# A helical minibinder against an ArsR/SmtB family regulator

An arginine stands out from a helix of the target, a metalloregulator ArsR/SmtB family transcription factor from Pseudomonadota. That helix and the neighbouring strands formed the site for an 85-residue minibinder. All structures and binding effects here were computed, not measured, and may be mistaken.

Target sequence: MDRVVFFKCLADATRLRILNLLLCKGELCVCDLMTATQESQPKISRHLALLRTHQILLDERRGQWVYYRLNPDLPPWAELILAQLKPSQDALSTDDLARLDNTCSVNC

Starting binder: MEEEFLRTFRKYADDNATFYVEYLIYNALNSEDAEFFYELLKEYVDEFIENMEDEDEEDIEEFRRESRRLLRYLRRRIRRRRRRR

Each trial was built on and compared with the best design so far, called the reference.

## Trial 1: Asp46Leu + Arg81Leu

Note on Asp46Leu + Arg81Leu: predicted affinity improved. These binder positions, in helices 3 and 4, had no steady target contact before or after, so the contacts did not explain the gain. Leucine favors helices and may have steadied the fold. Both changes entered the reference.

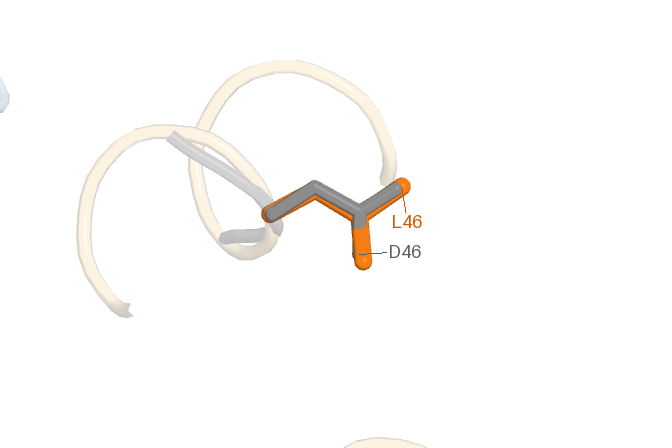
Asp46Leu, old side chain gray and new orange, with no target residue (blue in these close-ups) near enough to draw. Dashes in these pictures mark polar contacts in a single prediction; the text goes by what most predictions agree on, which may be fewer bonds.

## Trial 2: Tyr20Arg + Tyr44Trp

Set against the reference, Tyr20Arg + Tyr44Trp was about equal in predicted binding. In binder helix 2, Arg20 rested against target Gln41, which tyrosine had only grazed. In helix 3, Trp44 covered target Gln41 and Pro42 much as tyrosine had. Neither change was kept.

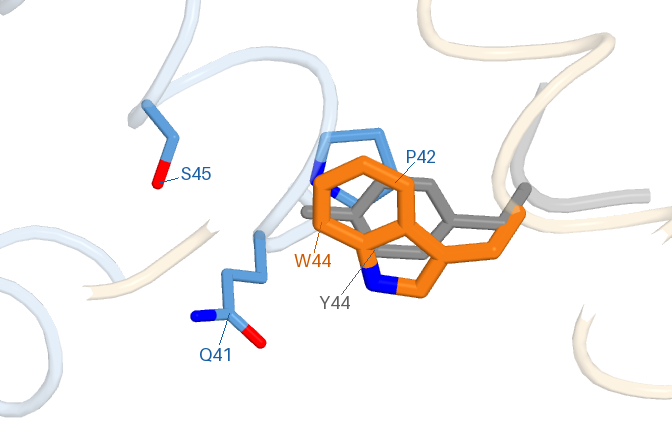
Tyr44Trp beside target Gln41, Pro42 and Ser45.

## Trial 3: Asn16Gln + Tyr44Trp

In the Asn16Gln + Tyr44Trp variant, modelled recognition of the target was better. Asn16, in binder helix 2, had touched target Val30 and bonded through its backbone to target Gln41. Gln16, one methylene longer, lay against target Val30, Trp65 and Val66 and hydrogen-bonded to the backbone of Gln64 and Val66. Trp44 added a hydrogen bond to target Gln41, while binder Asp54 lost its salt bridge to target Arg15.

Since Trp44 had also been in the neutral second trial, glutamine's reach seemed the likelier cause, though it was not isolated. Both changes were carried forward.

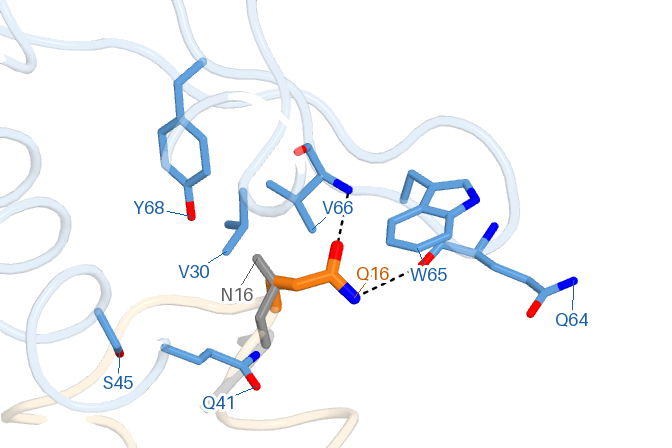
Asn16Gln among target Val30, Gln64, Trp65 and Val66.

## Trial 4: Tyr12His + Glu55Asp

After Tyr12His + Glu55Asp, the binder was expected to bind more loosely. His12, in helix 1, preserved the backbone hydrogen bond to target Arg46. The shorter Asp55, in a loop, kept its salt bridge to that arginine but no longer lay against it, and binder Asp54 and Asn51 lost their bonds to it. A looser hold on Arg46 plausibly accounted for the decline. The reference stood.

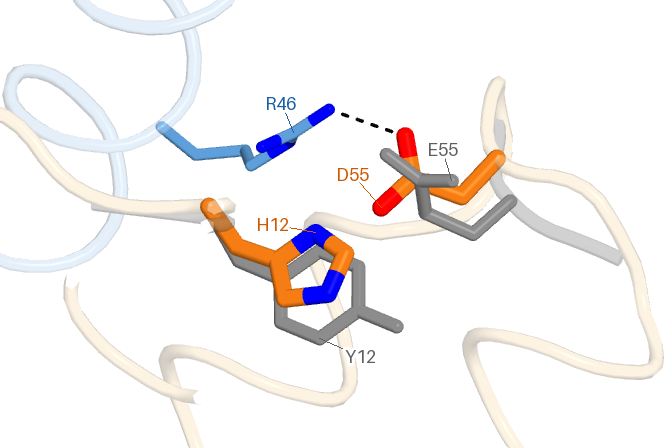
Tyr12His and Glu55Asp around target Arg46.

## Trial 5: Asn51Asp + Arg85Gln

Note on Asn51Asp + Arg85Gln: predicted affinity weakened. Asp51, in binder helix 3, still touched target Lys43 and Arg46, but lost a backbone hydrogen bond to Arg46 and formed no salt bridge despite its basic neighbours. The binder's terminal position 85 made no steady contact either way. These small differences left the cause uncertain, and the pair was dropped.

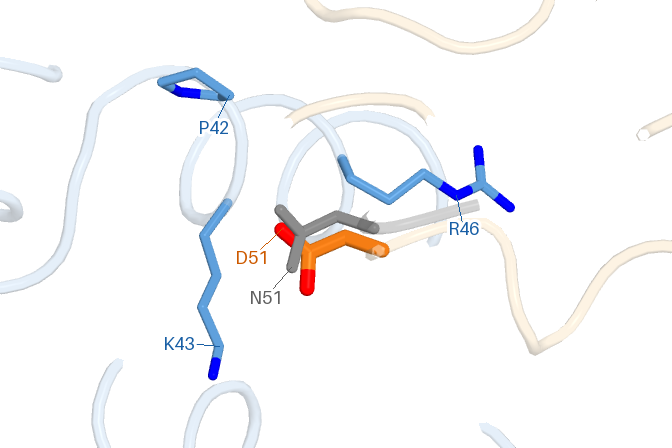
Asn51Asp near target Pro42, Lys43 and Arg46.

## Trial 6: Phe19Trp + Trp44Arg

Compared with the reference, Phe19Trp + Trp44Arg was far inferior in computed binding. The bulkier Trp19, in binder helix 2, stayed on target Arg61 but traded Val66 for Gln64. Arg44 still hydrogen-bonded to target Gln41 but gave up the ring's packing on Gln41 and Pro42, and binder Glu47 lost target Ser40 and Pro42. New backbone bonds elsewhere apparently could not replace the nonpolar contact. Neither change was retained.

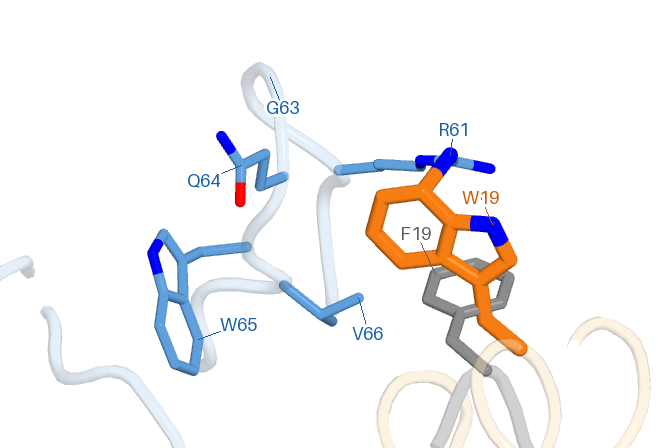
Phe19Trp beside target Arg61, Gln64 and Val66.

## Trial 7: Ala17His + Tyr20Asn

In the Ala17His + Tyr20Asn variant, predicted recognition was far poorer. Ala17, in binder helix 2, had only brushed the target. His17 pressed against target Gln41, Pro42 and Ser45 and hydrogen-bonded to Ser45, while Asn20 remained marginal. Binder Trp44 lost its bond to target Gln41. The added contacts may have reflected crowding of the target helix by the imidazole. The reference was unchanged.

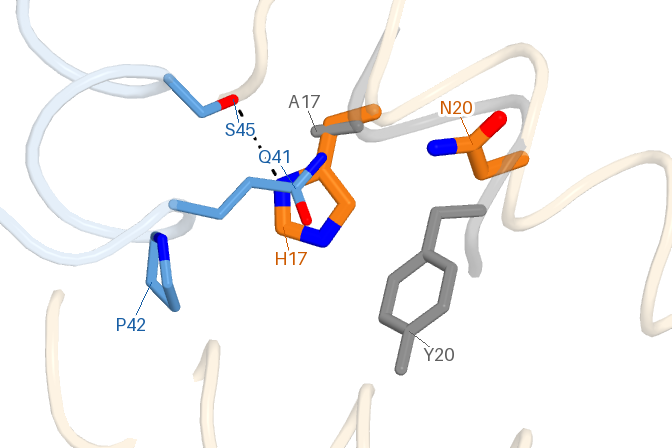
Ala17His and Tyr20Asn facing target Gln41, Pro42 and Ser45.

## Trial 8: Asp14Arg + Glu55Arg

After Asp14Arg + Glu55Arg, the binder was predicted to bind far more loosely, and it could not be placed reliably. Binder Asp14, in a loop, had hydrogen-bonded to target Ser45 and Tyr68 and nestled against Leu48. Binder Glu55 had paired with target Arg46. Reversing both charges presumably turned attraction to a basic surface into repulsion. Both changes were discarded.

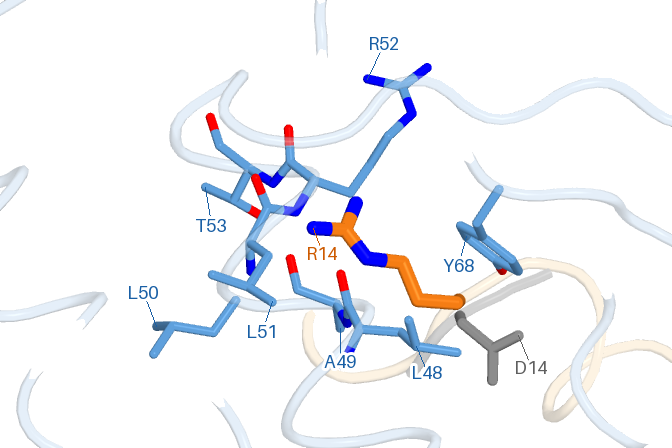
Asp14Arg overlaid on the earlier design's pose, near target Leu48, Arg52 and Tyr68.

## Trial 9: Asp14Asn + Asp15Ser

Note on Asp14Asn + Asp15Ser: computed affinity fell sharply. Asn14 kept only the hydrogen bond to target Tyr68, losing Ser45 and Leu48. Ser15, in binder helix 2, removed a like-charge approach to target Asp59 but scarcely reached Val66. Binder Gln16 also lost its bonds to the target backbone. An amide seemed a poor substitute for the carboxylate at 14, although Ser15 may have contributed. The reference stayed.

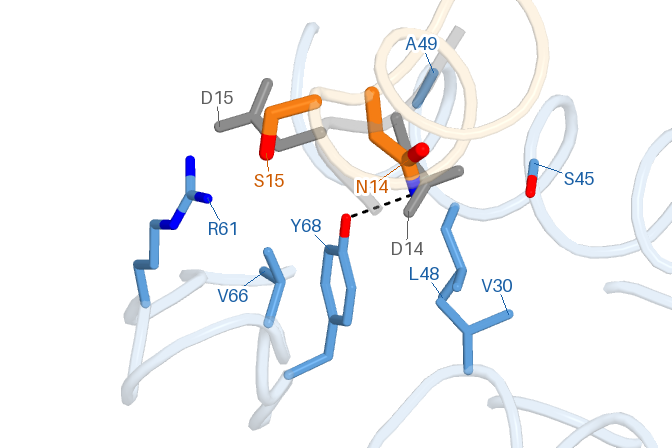
Asp14Asn and Asp15Ser near target Ser45, Leu48, Val66 and Tyr68.

## Trial 10: Glu47Gln + Asp54Ser

Against the reference, the modelled binding of Glu47Gln + Asp54Ser was inferior. Gln47, in binder helix 3, reproduced glutamate's hydrogen bond to target Ser40 and its contact with Pro42. Ser54, in a loop, could not form aspartate's salt bridge with target Arg46, and binder Glu55 let go of that arginine too. The contacts pointed to position 54, though both changes removed negative charge. Neither was kept.

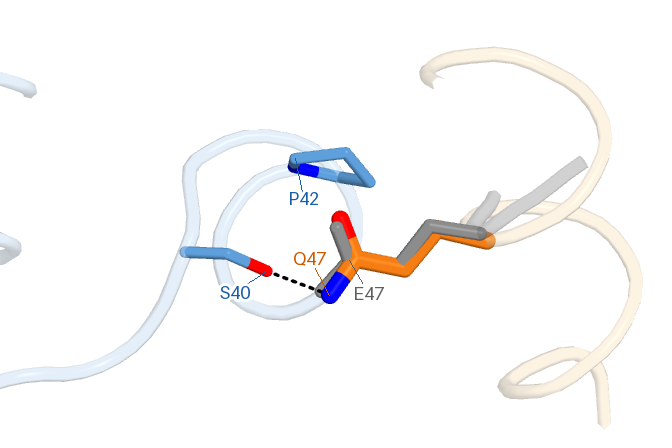
Glu47Gln beside target Ser40 and Pro42.

## Trial 11: Glu47Ile + Met52His

In the Glu47Ile + Met52His variant, predicted recognition was much poorer, and no dependable binding arrangement emerged. Isoleucine could not offer glutamate's hydrogen bond to target Ser40. The binder's loop residue Met52 had only skimmed target Arg46, so any effect of histidine there may have been indirect. The two effects could not be separated, and the pair was set aside.

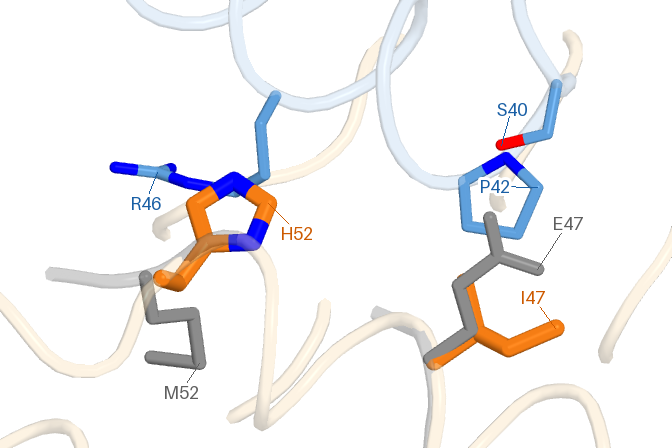
Glu47Ile and Met52His overlaid on the earlier design's pose, with target Ser40, Pro42 and Arg46.

## Trial 12: Phe19Tyr + Glu55Lys

After Phe19Tyr + Glu55Lys, expected binding was far looser and the binder's position became uncertain. Tyrosine added a hydroxyl to a ring that had rested on target Arg61 and Val66. Lysine put a positive charge where glutamate had paired with target Arg46. Repulsion seemed likely, as in trial 8, but the hydroxyl could not be excluded. The reference held.

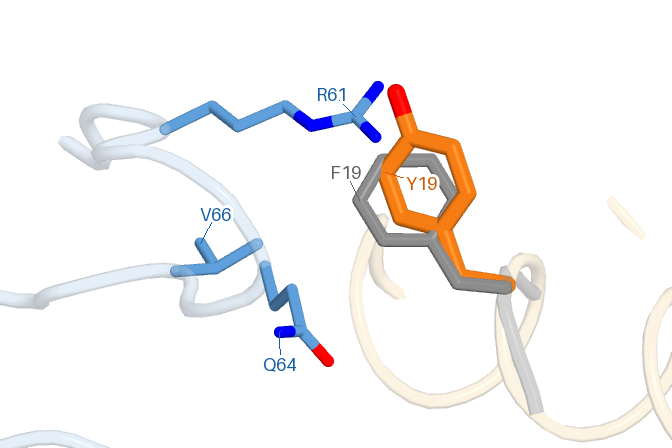
Phe19Tyr overlaid on the earlier design's pose, by target Arg61, Gln64 and Val66.

## Trial 13: Trp44Val + Glu55Asp

Note on Trp44Val + Glu55Asp: predicted affinity weakened greatly. Val44 made no steady contact where the indole had covered target Gln41 and Pro42, and binder Glu47 lost its bond to target Ser40. Asp55 again kept only the salt bridge to target Arg46. It had accompanied a smaller decline in trial 4, suggesting that removing the ring added to the cost. Neither change was adopted.

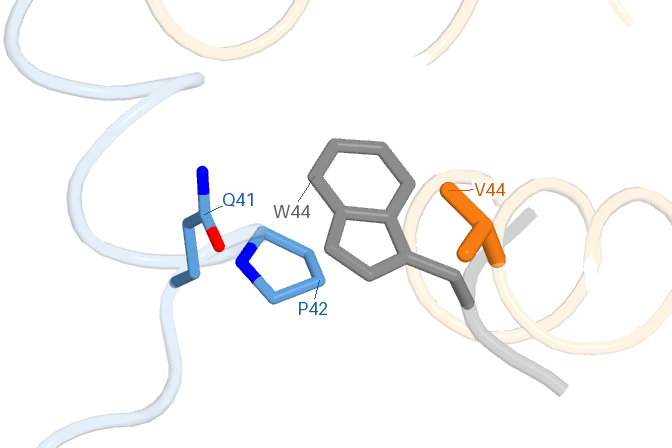
Trp44Val opposite target Gln41 and Pro42.

## Trial 14: Ala17Gly + Tyr20Gln

Set beside the reference, Ala17Gly + Tyr20Gln was superior in predicted binding. Gly17, like alanine, made only glancing contact with target Gln41 and Ser45, while Gln20 settled against Gln41. Binder Asp54 gained contact with target Leu50, and binder Asn51 lost its backbone bond to target Arg46, which was evidently dispensable.

Arg20 had also reached Gln41 in trial 2 without a gain, so that contact alone was an incomplete explanation. The smaller side chains may have let the helices sit together more easily. Both changes joined the reference.

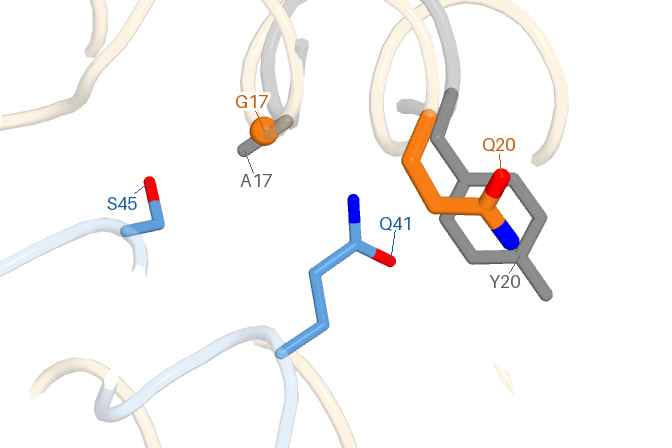
Ala17Gly and Tyr20Gln facing target Gln41 and Ser45.

## Trial 15: Gly17Gln + Gln20His

In the Gly17Gln + Gln20His variant, computed recognition was far poorer, with no trustworthy model of the complex. Glutamine put a long side chain where glycine had faced target Gln41 and Ser45, and histidine replaced the flexible amide lying on Gln41. Together with trial 7, this suggested little room at binder position 17, although position 20 changed both times. The pair was dropped.

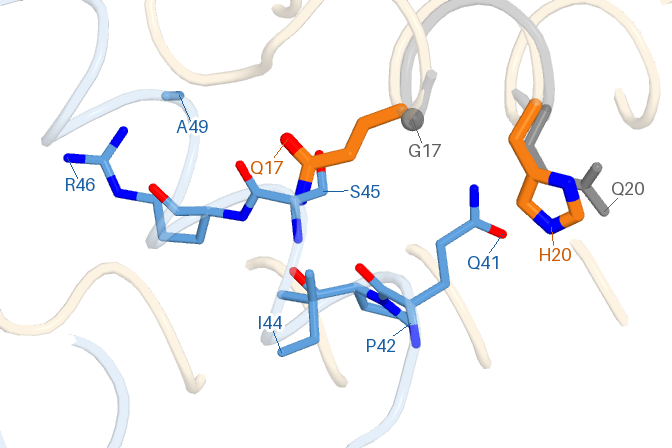
Gly17Gln and Gln20His overlaid on the earlier design's pose, by target Gln41, Pro42 and Ser45.

## Trial 16: Asp15Glu + Phe48Val

After Asp15Glu + Phe48Val, the binder was predicted to hold much more loosely. Glu15 swapped a salt bridge with target Arg52 for one with Arg61 and touched Val66, but remained near the like-charged Asp59. In binder helix 3, Val48 hardly reached target Arg46, whereas phenylalanine had spanned Pro42 and Arg46. Binder Tyr12 and Asp54 also lost their bonds to that arginine, so the ring may have helped position it. The reference remained.

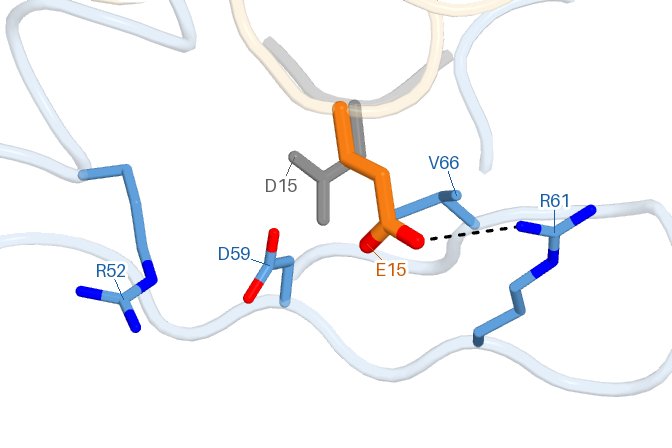
Asp15Glu among target Arg52, Asp59, Arg61 and Val66.

## Trial 17: Gln16Glu + Asn51Val

Note on Gln16Glu + Asn51Val: modelled affinity declined. Glu16 reverted to the original asparagine's contacts with target Val30 and Gln41, losing Trp65 and both bonds to the backbone of Gln64 and Val66. Unlike an amide, a carboxylate cannot donate a hydrogen bond, which could explain the retreat. Val51 kept target Lys43 and Arg46 and added His47. Neither change was carried forward.

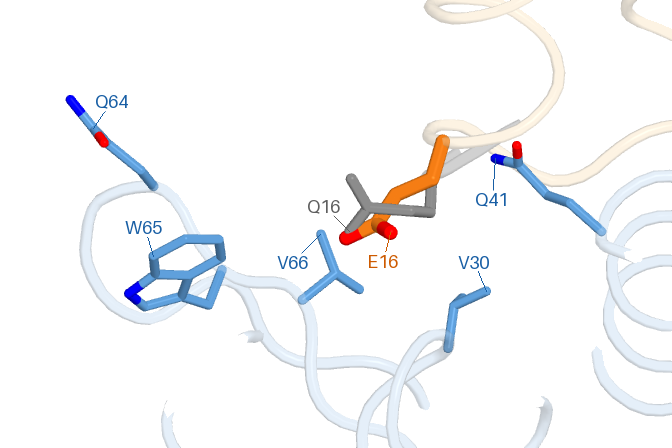
Gln16Glu near target Val30, Gln41, Gln64, Trp65 and Val66.

## Trial 18: Ala13Tyr + Asp14Trp

Measured against the reference by prediction, Ala13Tyr + Asp14Trp bound far worse and had no credible placement. In this binder loop, the backbone of Ala13 had bonded to target Arg52, while Asp14 had fitted among target Ser45, Leu48 and Tyr68. Two large rings probably could not fit there, and the carboxylate's hydrogen bonds were forfeited. Both changes were rejected.

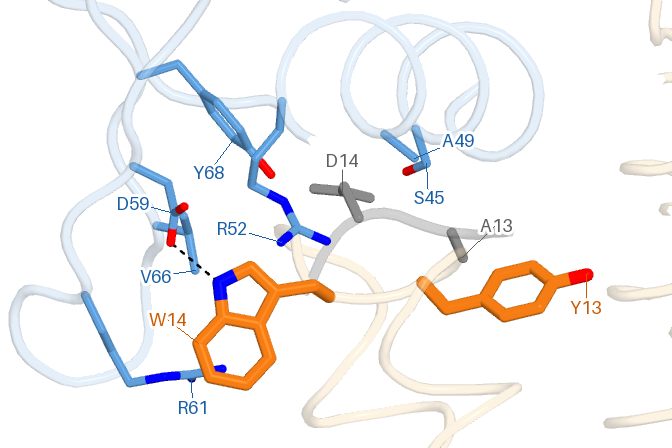
Ala13Tyr and Asp14Trp overlaid on the earlier design's pose, near target Ser45, Arg52 and Tyr68.

## The best design and what this target wants

The best design was that of trial 14, carrying Asn16Gln + Ala17Gly + Tyr20Gln + Tyr44Trp + Asp46Leu + Arg81Leu. Its interface was modelled with confidence, and its predicted binding was far better than at the start.

Final binder: MEEEFLRTFRKYADDQGTFQVEYLIYNALNSEDAEFFYELLKEWVLEFIENMEDEDEEDIEEFRRESRRLLRYLRRRIRRLRRRR

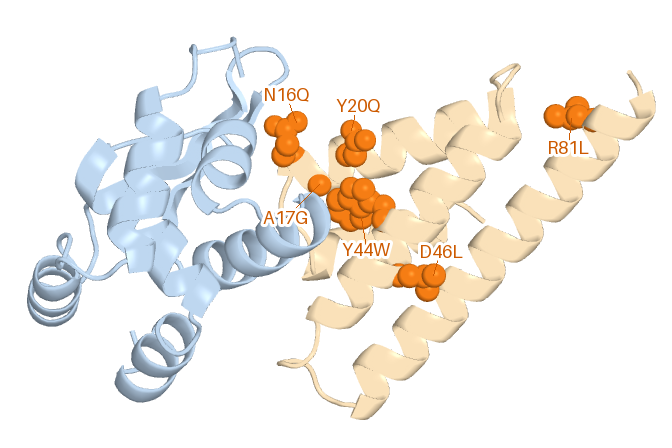
The final complex, target pale blue and binder pale orange, with side chains that differ from the start as orange spheres.

Because changes came in pairs, single-position preferences remained inferences. The predictions favored a compact carboxylate at binder position 14, bonding to target Ser45 and Tyr68, with a small residue at 13 and aspartate at 15 toward target Arg52. At binder position 16 they favored glutamine, with the length and hydrogen-bond donor to engage the target backbone at Gln64 and Val66, supported by binder Phe19 on target Arg61 and Val66.

Along the target helix, they favored aromatic rings at binder positions 44 and 48 flanking target Pro42, glycine or alanine at 17, glutamine at 20, and glutamate at 47 toward target Ser40. Target Arg46 was best served by binder Asp54 and Glu55, with Tyr12, Phe48 and Asn51 around it.

The predictions argued against positive charge at binder positions 14 and 55, bulk at 13, 14 and 17, larger rings at 19, loss of the acids at 14 and 54, and removal of the rings at 44 and 48.